Side-chain changes in a minibinder against a Campylobacter tetratricopeptide repeat protein

The site on this tetratricopeptide repeat protein, from an unclassified Campylobacter, poses a problem of mixed chemistry. Aromatic and aliphatic side chains lie among charged and polar ones, so a binder must cover nonpolar surface without stranding charges away from water or a partner. The starting design is a helical minibinder of 67 residues.

Target sequence, possibly one domain of the protein: MRKFIVLLSLGVLVYAQSNFEKAVKKFLFHNSNYAVSLNLYEKSCHDDKVAAACNIAGIILGSMGDQNRADELYKKACDMGDMDACKTVGDMYNEGFGGFEVDYAKARELYDRSCNAQISSACMMLAYHYNGGIGGLKEDHKKAAELYEKACNMDNLQGCLTIAIVYKDGNEEIKRDMKKAAEFYGKACDLGYDEGCVQFRRLSKN

Starting binder: MSAAFRLSARLVRRYRRLVRRGELRDTEEAQDALARLVARILTEGASTEEAREEFEEAFEELVERHR

Predicted starting complex, target first:
């Protein structure tokens, strides 16, 4: 929540920085010691209820080796609606780290919520689950392809490359389609992947 | 990574590039303005094209103001 401070003695309305704005500024411009920005992010998380601050504090704590506090902050951020944090919690259930036991159903639930919130990496993880039948899930290559394409439409390079290969080769549920393959390699090219440009040109001649 | 993180990272990189080129003055006021913009992106999100365009326009205004 933004606050305004009025300096009556000067007759000037001064825009007061929130704890989150202060934390962001310290992180971007004073990067020699994350402890100061961490304190501000934690204060913004706790006092101002800023979900993004909880998530960022978790990232910093994890990089400092304090994984227990990081995991608590990721869970808090996810509960408060930060979908990057929800994807991170999904990874914890998927891999069984950070004090989590593996739970593929909970991981998929979190990936689905995050993917719907346009976290492209969550779409990729969910697609992986459908493609491989993870945790007893029935394999669904059509659903996986839809999710790869969704990730590509969010400028996820790996999503573009994966869906291009799916259309180039075909599989049990997706018929080969060289024009679509070229389209998705073209998107990879536009994202700066040179081999995508090579494949786009090669397939476009056919 | 979310669209908000990707957009924020791109704008921060562009800010730093402009400063290196001498096309933007890296004053406290410019830093405050960038931090405020990034904070907005991270809290409001950037999932729609309209939101991303609005934030990019705000960034261009920041650049012009702090030349």
């Amino acid at each position: 929540m933004r606050k305004f401070i009025v300096l009556l003695s000067l007759g000037v309305l001064v825009y007061a920085q929130s704890n989150f704005e202060k934390a962001v500024k310290k992180f971007l411009f004073h990067n020699s010691n994350y402890a100061v920005s961490l304190n501000l992010y934690e204060k913004s998380c706790h006092d101002d209820k800023v979900a993004a601050a909880c998530n960022i504090a978790g990232i910093i704590l994890g990089s400092m080796g304090d994984q227990n506090r990081a995991d608590e902050l990721y869970k808090k951020a996810c509960d408060m609606g930060d979908m990057d944090a929800c994807k991170t919690v999904g990874d914890m259930y998927n891999e069984g780290f950070g004090g989590f036991e593996v739970d593929y159903a909970k991981a998929r639930e979190l990936y689905d919520r995050s993917c719907n919130a346009q976290i492209s990496s969550a779409c990729m993880m969910l697609a992986y689950h459908y493609n491989g039948g993870i945790g007893g899930l029935k394999e669904d290559h059509k659903k996986a392809a839809e999710l790869y394409e969704k990730a590509c439409n969010m400028d996820n390079l790996q999503g573009c490359l994966t869906i291009a290969i799916v259309y180039k080769d075909g599989n049990e549920e997706i018929k080969r389609d060289m024009k679509k393959a070229a389209e998705f390699y073209g998107k990879a090219c536009d994202l700066g992947y040179d081999e995508g440009c090579v494949q786009f040109r090669r397939l476009s001649k056919n | 990574m979310s669209a908000a993180f990707r957009l924020s990272a791109r704008l921060v990189r562009r800010y730093r590039r402009l400063v290196r080129r001498g096309e933007l003055r890296d004053t406290e006021e410019a830093q405050d303005a960038l931090a405020r913009l990034v904070a907005r992106i991270l809290t409001e999100g950037a999932s729609t094209e309209e939101a991303r365009e609005e934030f990019e326009e705000a960034f261009e205004e920041l650049v012009e103001r702090h030349r």

All structures and outcomes described here are model predictions, and none is an experimental measurement. Each candidate is made from, and compared with, the best design so far, called the incumbent. Changed residues always belong to the binder.

At the outset, the binder's second helix lies along target Phe20, Glu21, Val24, Lys25, Leu28 and Phe29. Its first helix also meets target Leu28 and Phe29, and the loop after the second helix reaches target Gln118.

1. With Arg16 to Tyr and Arg36 to Phe, predicted engagement with the target fades sharply. In the incumbent, Arg16 in the first helix hydrogen-bonds to the backbone of target Leu28, and Arg36 in the second rests against target Tyr15 and Glu21. The candidate cannot be placed reliably on the target, so its contacts are unknown. Rigid rings may be poor substitutes for these flexible cations, but neither change can be singled out, and both are discarded.

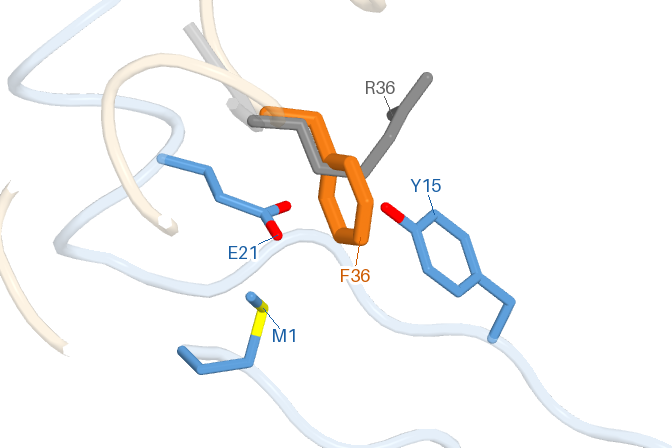
Arg36 to Phe near target Met1, Tyr15 and Glu21, with the old side chain gray, the new one orange and target residues blue. Dashes in these pictures mark polar contacts in a single prediction; the text follows the consensus of the predictions, so the two can differ.

2. The predicted effect of Thr43 to Lys and Ser47 to His is to improve binding. Near the end of the second helix, Thr43 touches target Phe20, whereas Lys43 also reaches target Val50, plausibly using its long hydrocarbon stem. In the following loop, His47 lies against target Gln118, as serine does. Either change or both may be responsible, and the pair enters the incumbent.

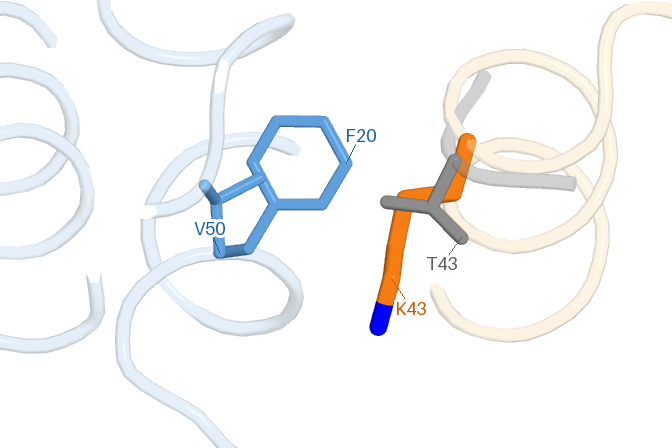
Thr43 to Lys beside target Phe20 and Val50.

3. In the modelled complex, Arg36 to His with Val38 to Tyr reduces affinity. His36 adds a hydrogen bond to target Glu21, and Tyr38 covers the same target Val24 and Leu28 as valine, but binder Ala39 loses contact with Glu21. The larger ring at 38 may shift the second helix, though the pairing leaves this uncertain. The incumbent stands.

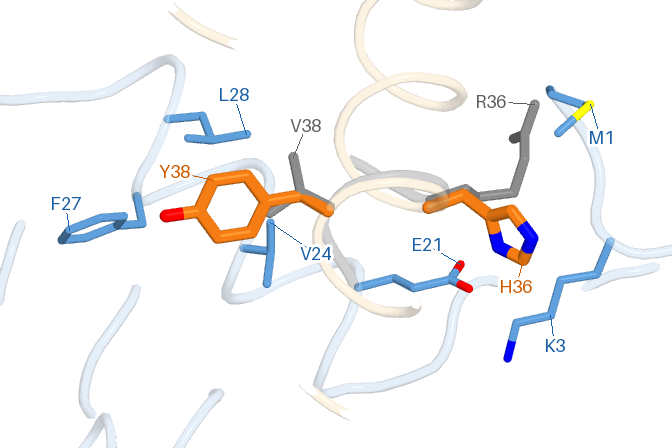
Val38 to Tyr and Arg36 to His around target Glu21, Val24, Phe27 and Leu28.

4. For Glu28 to Gln, predicted affinity is compromised. The salt bridge from this second-helix position to target Lys25 becomes a hydrogen bond, and binder Ser2 loses its side-chain hydrogen bond to target Asp84. Glutamine keeps nearly the same shape without the charge, which suggests that attraction to the lysine contributes in this arrangement. Glu28 stays.

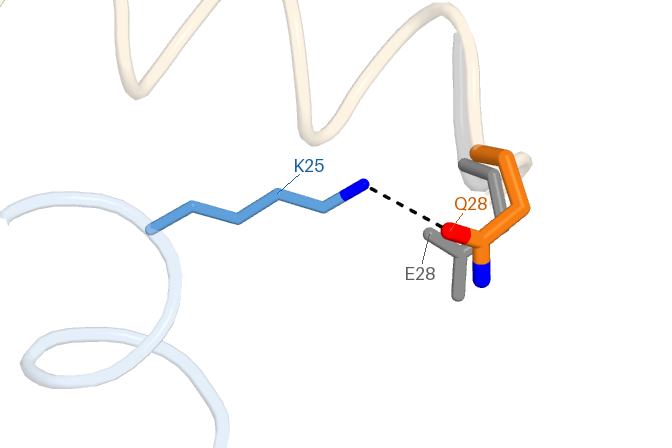
Glu28 to Gln beside target Lys25.

5. Together, Phe5 to Met and Glu49 to Pro are computed to strengthen binding. In the first helix, Phe5 contacts target Ile56 and Asp84, while Met5 settles against target Ile59. At the start of the third helix, Glu49 has no stable partner, and Pro49 grazes target Asp155. Binder Leu42 gains target Ile56, His47 gains target Ile119, and Ser2 trades a hydrogen bond to target Asp84 for simple contact. Flexible methionine may allow closer seating, while proline suits a helix start and removes an acid near Asp155. Their contributions cannot be separated, and both are carried forward.

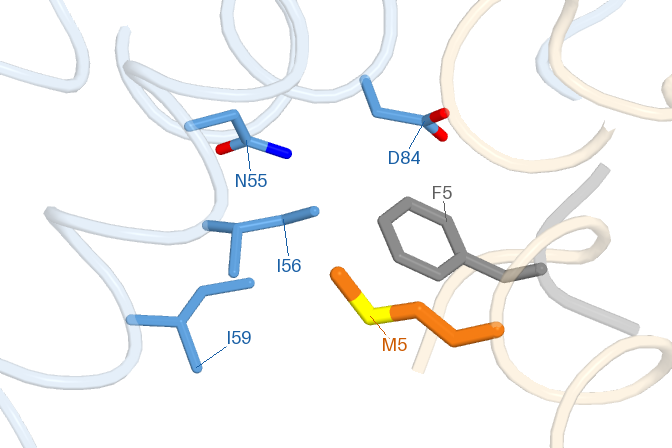
Phe5 to Met among target Asn55, Ile56, Ile59 and Asp84.

6. The candidate with His47 to Arg and Arg52 to Lys is expected to bind less avidly than the incumbent. Arg47 keeps target Gln118 and hydrogen-bonds to the backbone of target Ala117, but gives up target Ile119. In the third helix, Lys52 preserves the salt bridge that arginine makes with target Asp155. The lost nonpolar contact is a plausible cost, although the lysine may contribute too. Neither change is kept.

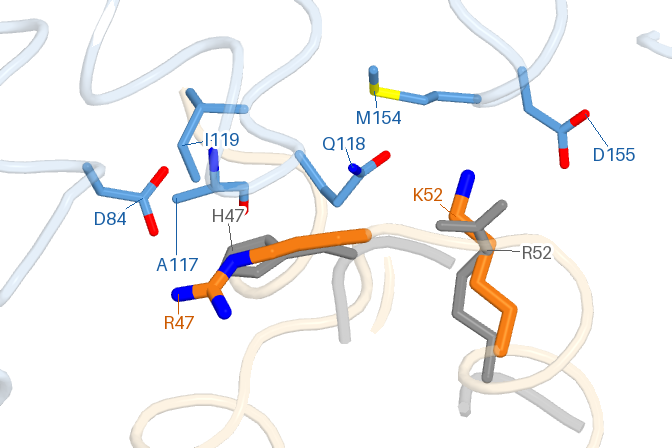
His47 to Arg and Arg52 to Lys near target Ala117, Gln118, Ile119 and Asp155.

7. With Arg16 to Lys, predicted engagement remains steady. Both side chains donate a hydrogen bond to the backbone of target Leu28, so either long, positively charged residue appears adequate here. The incumbent retains arginine.

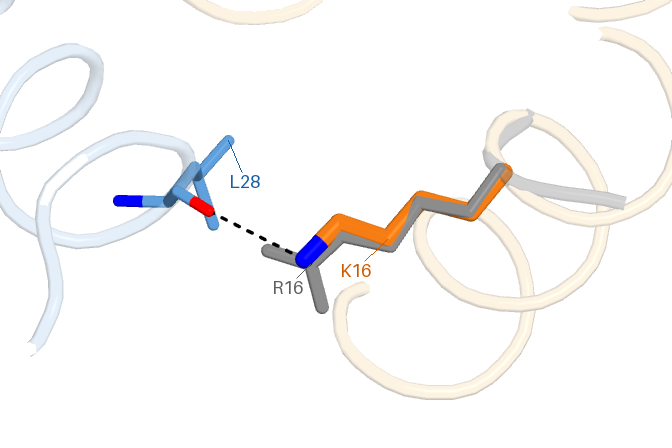
Arg16 to Lys beside target Leu28.

8. What Gln31 to Trp and Thr48 to Tyr do to predicted binding is reduce it greatly. In the second helix, Trp31 contacts target Leu28 in place of glutamine's partner, Phe29. In the loop, Tyr48 presses on target Gln118, which threonine only brushes. Meanwhile, binder Tyr15 loses target Phe29, Asp32 loses its hydrogen bond to target Gln17, and Ser2 no longer rests on target Asp84. These scattered losses suggest that the added bulk unsettles the whole fit. Both changes are dropped.

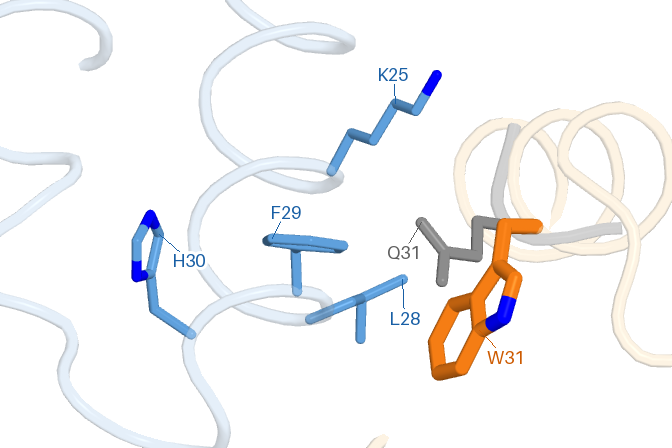
Gln31 to Trp near target Lys25, Leu28, Phe29 and His30.

9. Met5 to Trp is an affinity-reducing change in the model. Methionine lies against target Ile59, whereas tryptophan finds no lasting contact, and binder Ser2 loses its packing against target Asp84. Since phenylalanine also reaches the target from this position, the difficulty is probably the size or shape of the indole rather than aromaticity itself. Met5 stays.

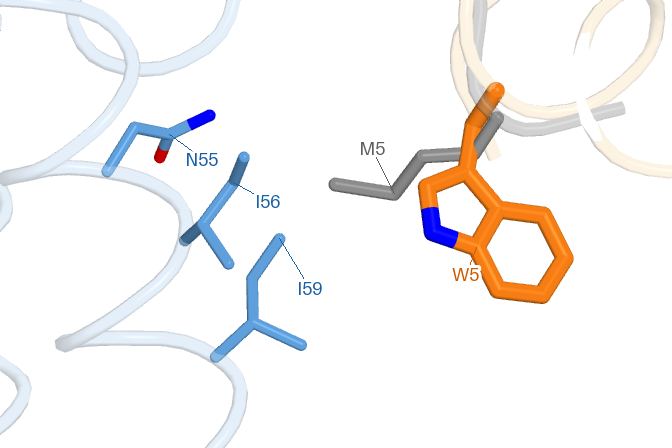
Met5 to Trp near target Asn55, Ile56 and Ile59.

10. Predicted affinity falls for Leu34 to Trp with Arg36 to Asn. Leu34, in the second helix, spans target Leu28 and Phe29, but tryptophan retains only Phe29. Asn36 gives up target Tyr15 and Glu21 and hydrogen-bonds to target Gln17, which binder Asp32 releases. Binder Lys43 gains a salt bridge to target Glu21, apparently too little to offset the lost packing. The incumbent is unchanged.

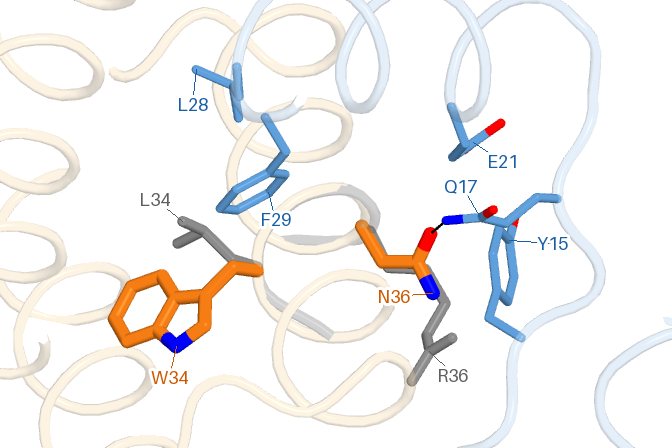
Arg36 to Asn and Leu34 to Trp with target Tyr15, Gln17, Glu21, Leu28 and Phe29.

11. Tyr15 to Phe with Asp32 to Gln is predicted to weaken binding severely. In the first helix, Phe15 keeps tyrosine's contact with target Phe29. In the second, Gln32 still hydrogen-bonds to target Gln17 and also packs against it, but the salt bridge to target Lys25 disappears, while binder Arg36 gains one to target Glu21. As with Glu28, removing an acid beside Lys25 may be costly, though the missing tyrosine hydroxyl could also matter. The pair is set aside.

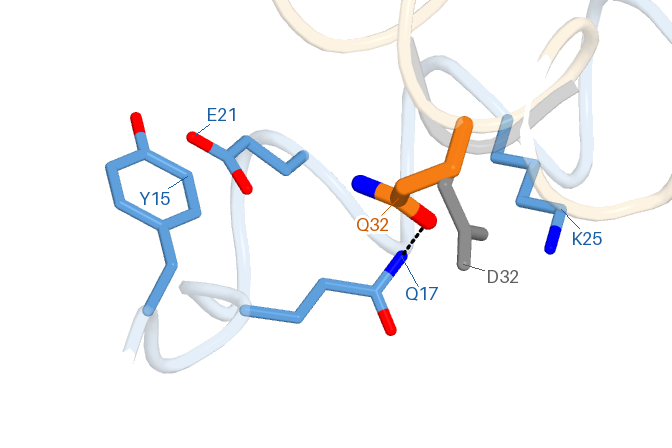
Asp32 to Gln near target Tyr15, Gln17, Glu21 and Lys25.

12. With Gln31 to Met and Ala35 to Glu, the candidate is expected to bind far less avidly. In the incumbent these second-helix residues touch target Phe29 and Lys25, respectively. No dependable arrangement of the new complex emerges, so any explanation is tentative. Despite the nearby lysine, a carboxylate at 35 might be partly buried close to target Glu21. Neither change is retained.

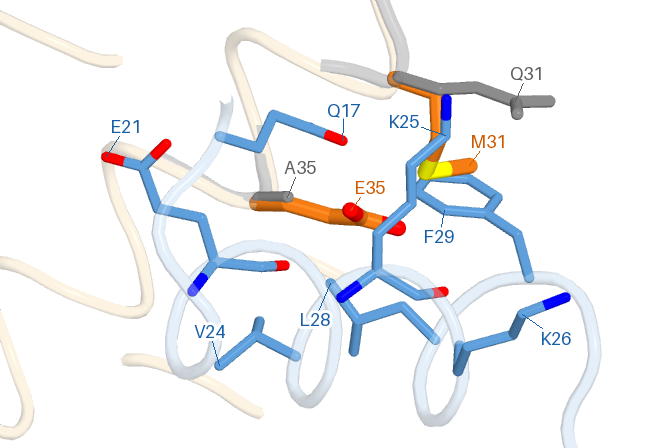
Ala35 to Glu and Gln31 to Met, laid onto the incumbent's pose, near target Glu21, Val24, Lys25, Leu28 and Phe29.

13. Modelled engagement fades with Lys43 to Val and His47 to Ser. Val43 keeps target Phe20 but no longer reaches Val50. Ser47 stays against target Gln118 and hydrogen-bonds to its backbone, yet loses target Ile119, while binder Arg52 adds packing against target Asp155. The result agrees with the second candidate in suggesting that reach at one or both positions is valuable. Lys43 and His47 remain.

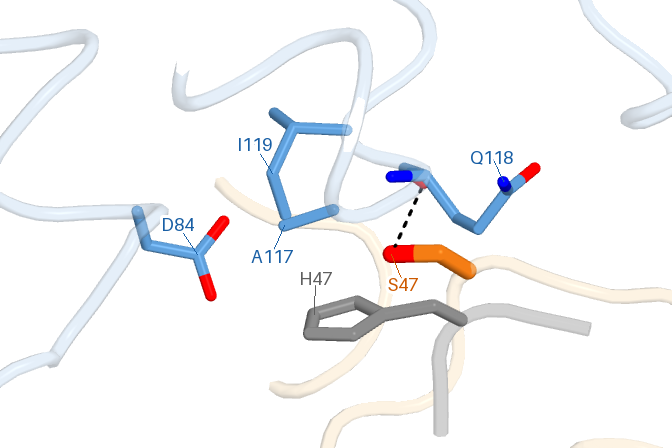
His47 to Ser near target Asp84, Ala117, Gln118 and Ile119.

14. Val12 to Ser improves predicted binding. Valine, in the first helix, packs against target Leu28, whereas serine scarcely reaches it, and binder Arg16 loses its hydrogen bond to that residue's backbone. The contacts do not explain the gain. Ser12 enters the incumbent.

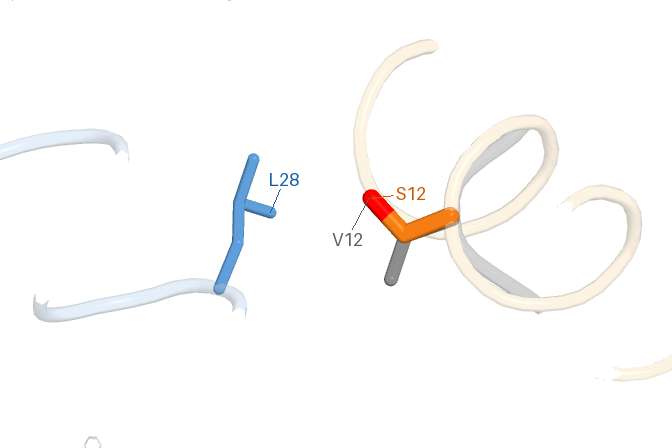
Val12 to Ser beside target Leu28.

15. In the computed complex, Leu34 to Ile with Ala39 to Thr lowers affinity. Position 34 still contacts target Leu28 and Phe29, and position 39 still contacts target Phe20, so the partners offer no explanation. Both new residues branch at the beta carbon, which generally suits a helix less well and may be the cost here. Both are discarded.

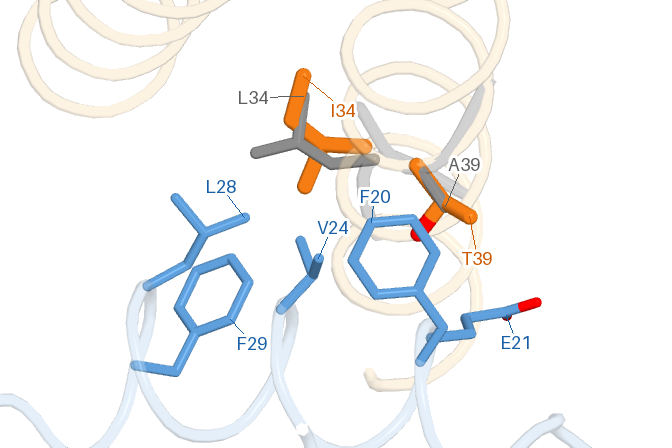
Ala39 to Thr and Leu34 to Ile along target Phe20, Glu21, Val24, Leu28 and Phe29.

16. For Gln31 to Glu with Ala35 to Leu, predicted affinity is essentially unaltered. Glu31 keeps target Phe29, and Leu35 extends alanine's contact with target Lys25 to Glu21, Val24 and Leu28. Binder Met1 and Met5 meet target Tyr34, with Met5 also forming a backbone hydrogen bond. However, binder Tyr15 loses target Phe29, Glu28 loses its salt bridge to target Lys25, and Asp32 loses its hydrogen bond to target Gln17. Gains and losses seem to cancel, and the incumbent stands.

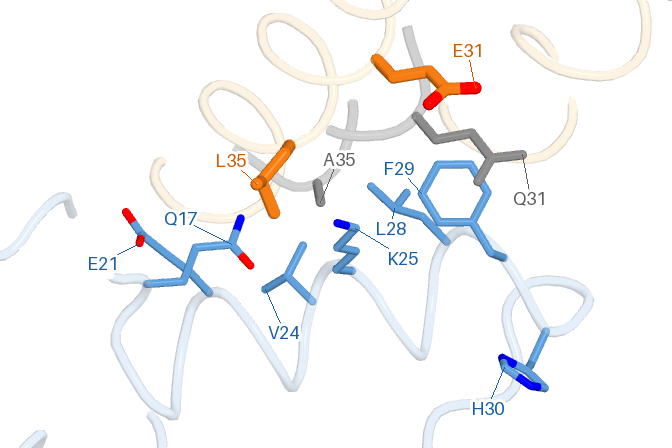
Ala35 to Leu and Gln31 to Glu near target Glu21, Val24, Lys25, Leu28 and Phe29.

17. The candidate with Arg16 to Lys and Ala35 to Leu is expected to bind about as well as the incumbent. Where arginine now only skims target Leu28, Lys16 hydrogen-bonds to its backbone and to target Ser32. Leu35 broadens its packing as before, and the same gains at target Tyr34 and losses at Phe29, Lys25 and Gln17 recur. As the change common to both candidates, leucine probably drives this rearrangement. Neither change is adopted.

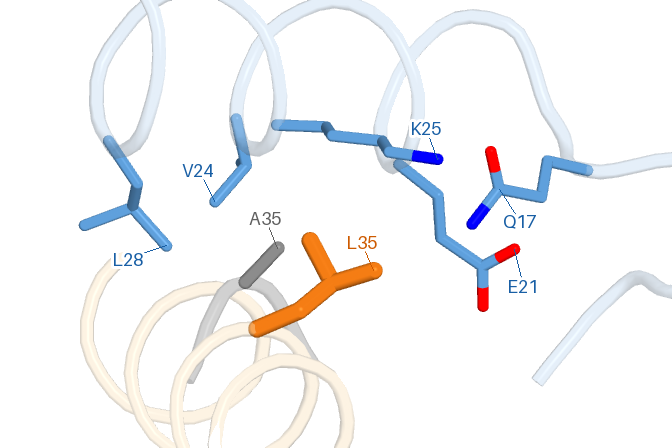
Ala35 to Leu among target Gln17, Glu21, Val24, Lys25 and Leu28.

The best design overall carries Phe5 to Met, Val12 to Ser, Thr43 to Lys, Ser47 to His and Glu49 to Pro. It is predicted to bind far better than the starting design, and its interface is modelled with confidence.

Final binder: MSAAMRLSARLSRRYRRLVRRGELRDTEEAQDALARLVARILKEGAHTPEAREEFEEAFEELVERHR

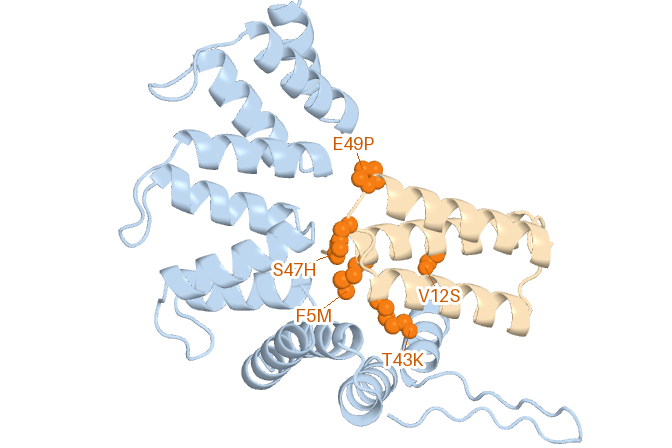
The final complex, with the target pale blue, the binder pale orange and side chains that differ from the start as orange spheres.

The predictions favor a binder whose second helix covers target Phe20, Val24, Leu28 and Phe29 with small or medium aliphatic side chains: Leu34, Val38, Ala39 and Leu42. Binder Tyr15 and Gln31 complete the cover of Phe29, and Arg36 lies against target Glu21. Acids at binder positions 28 and 32 suit target Lys25, with the most direct evidence at 28, although that salt bridge can apparently be traded for packing by Leu35 without net benefit.

Toward the edges, the predictions favor flexible Met5 against target Ile59, long Lys43 reaching target Val50, and His47 spanning target Gln118 and Ile119, with Pro49 and the cation Arg52 beside target Asp155. Serine is preferred to valine at binder position 12, and arginine or lysine serves at 16.

They disfavor tryptophan at binder position 5 and glutamine at 28. On the weaker evidence of paired changes, they also discourage large rings at 31, 34, 38 and 48, an acid at 35, glutamine at 32, new beta branching at 34 and 39, and replacement of Arg36. A new hydrogen bond or salt bridge is no assurance of better predicted binding, particularly when established packing is lost with it.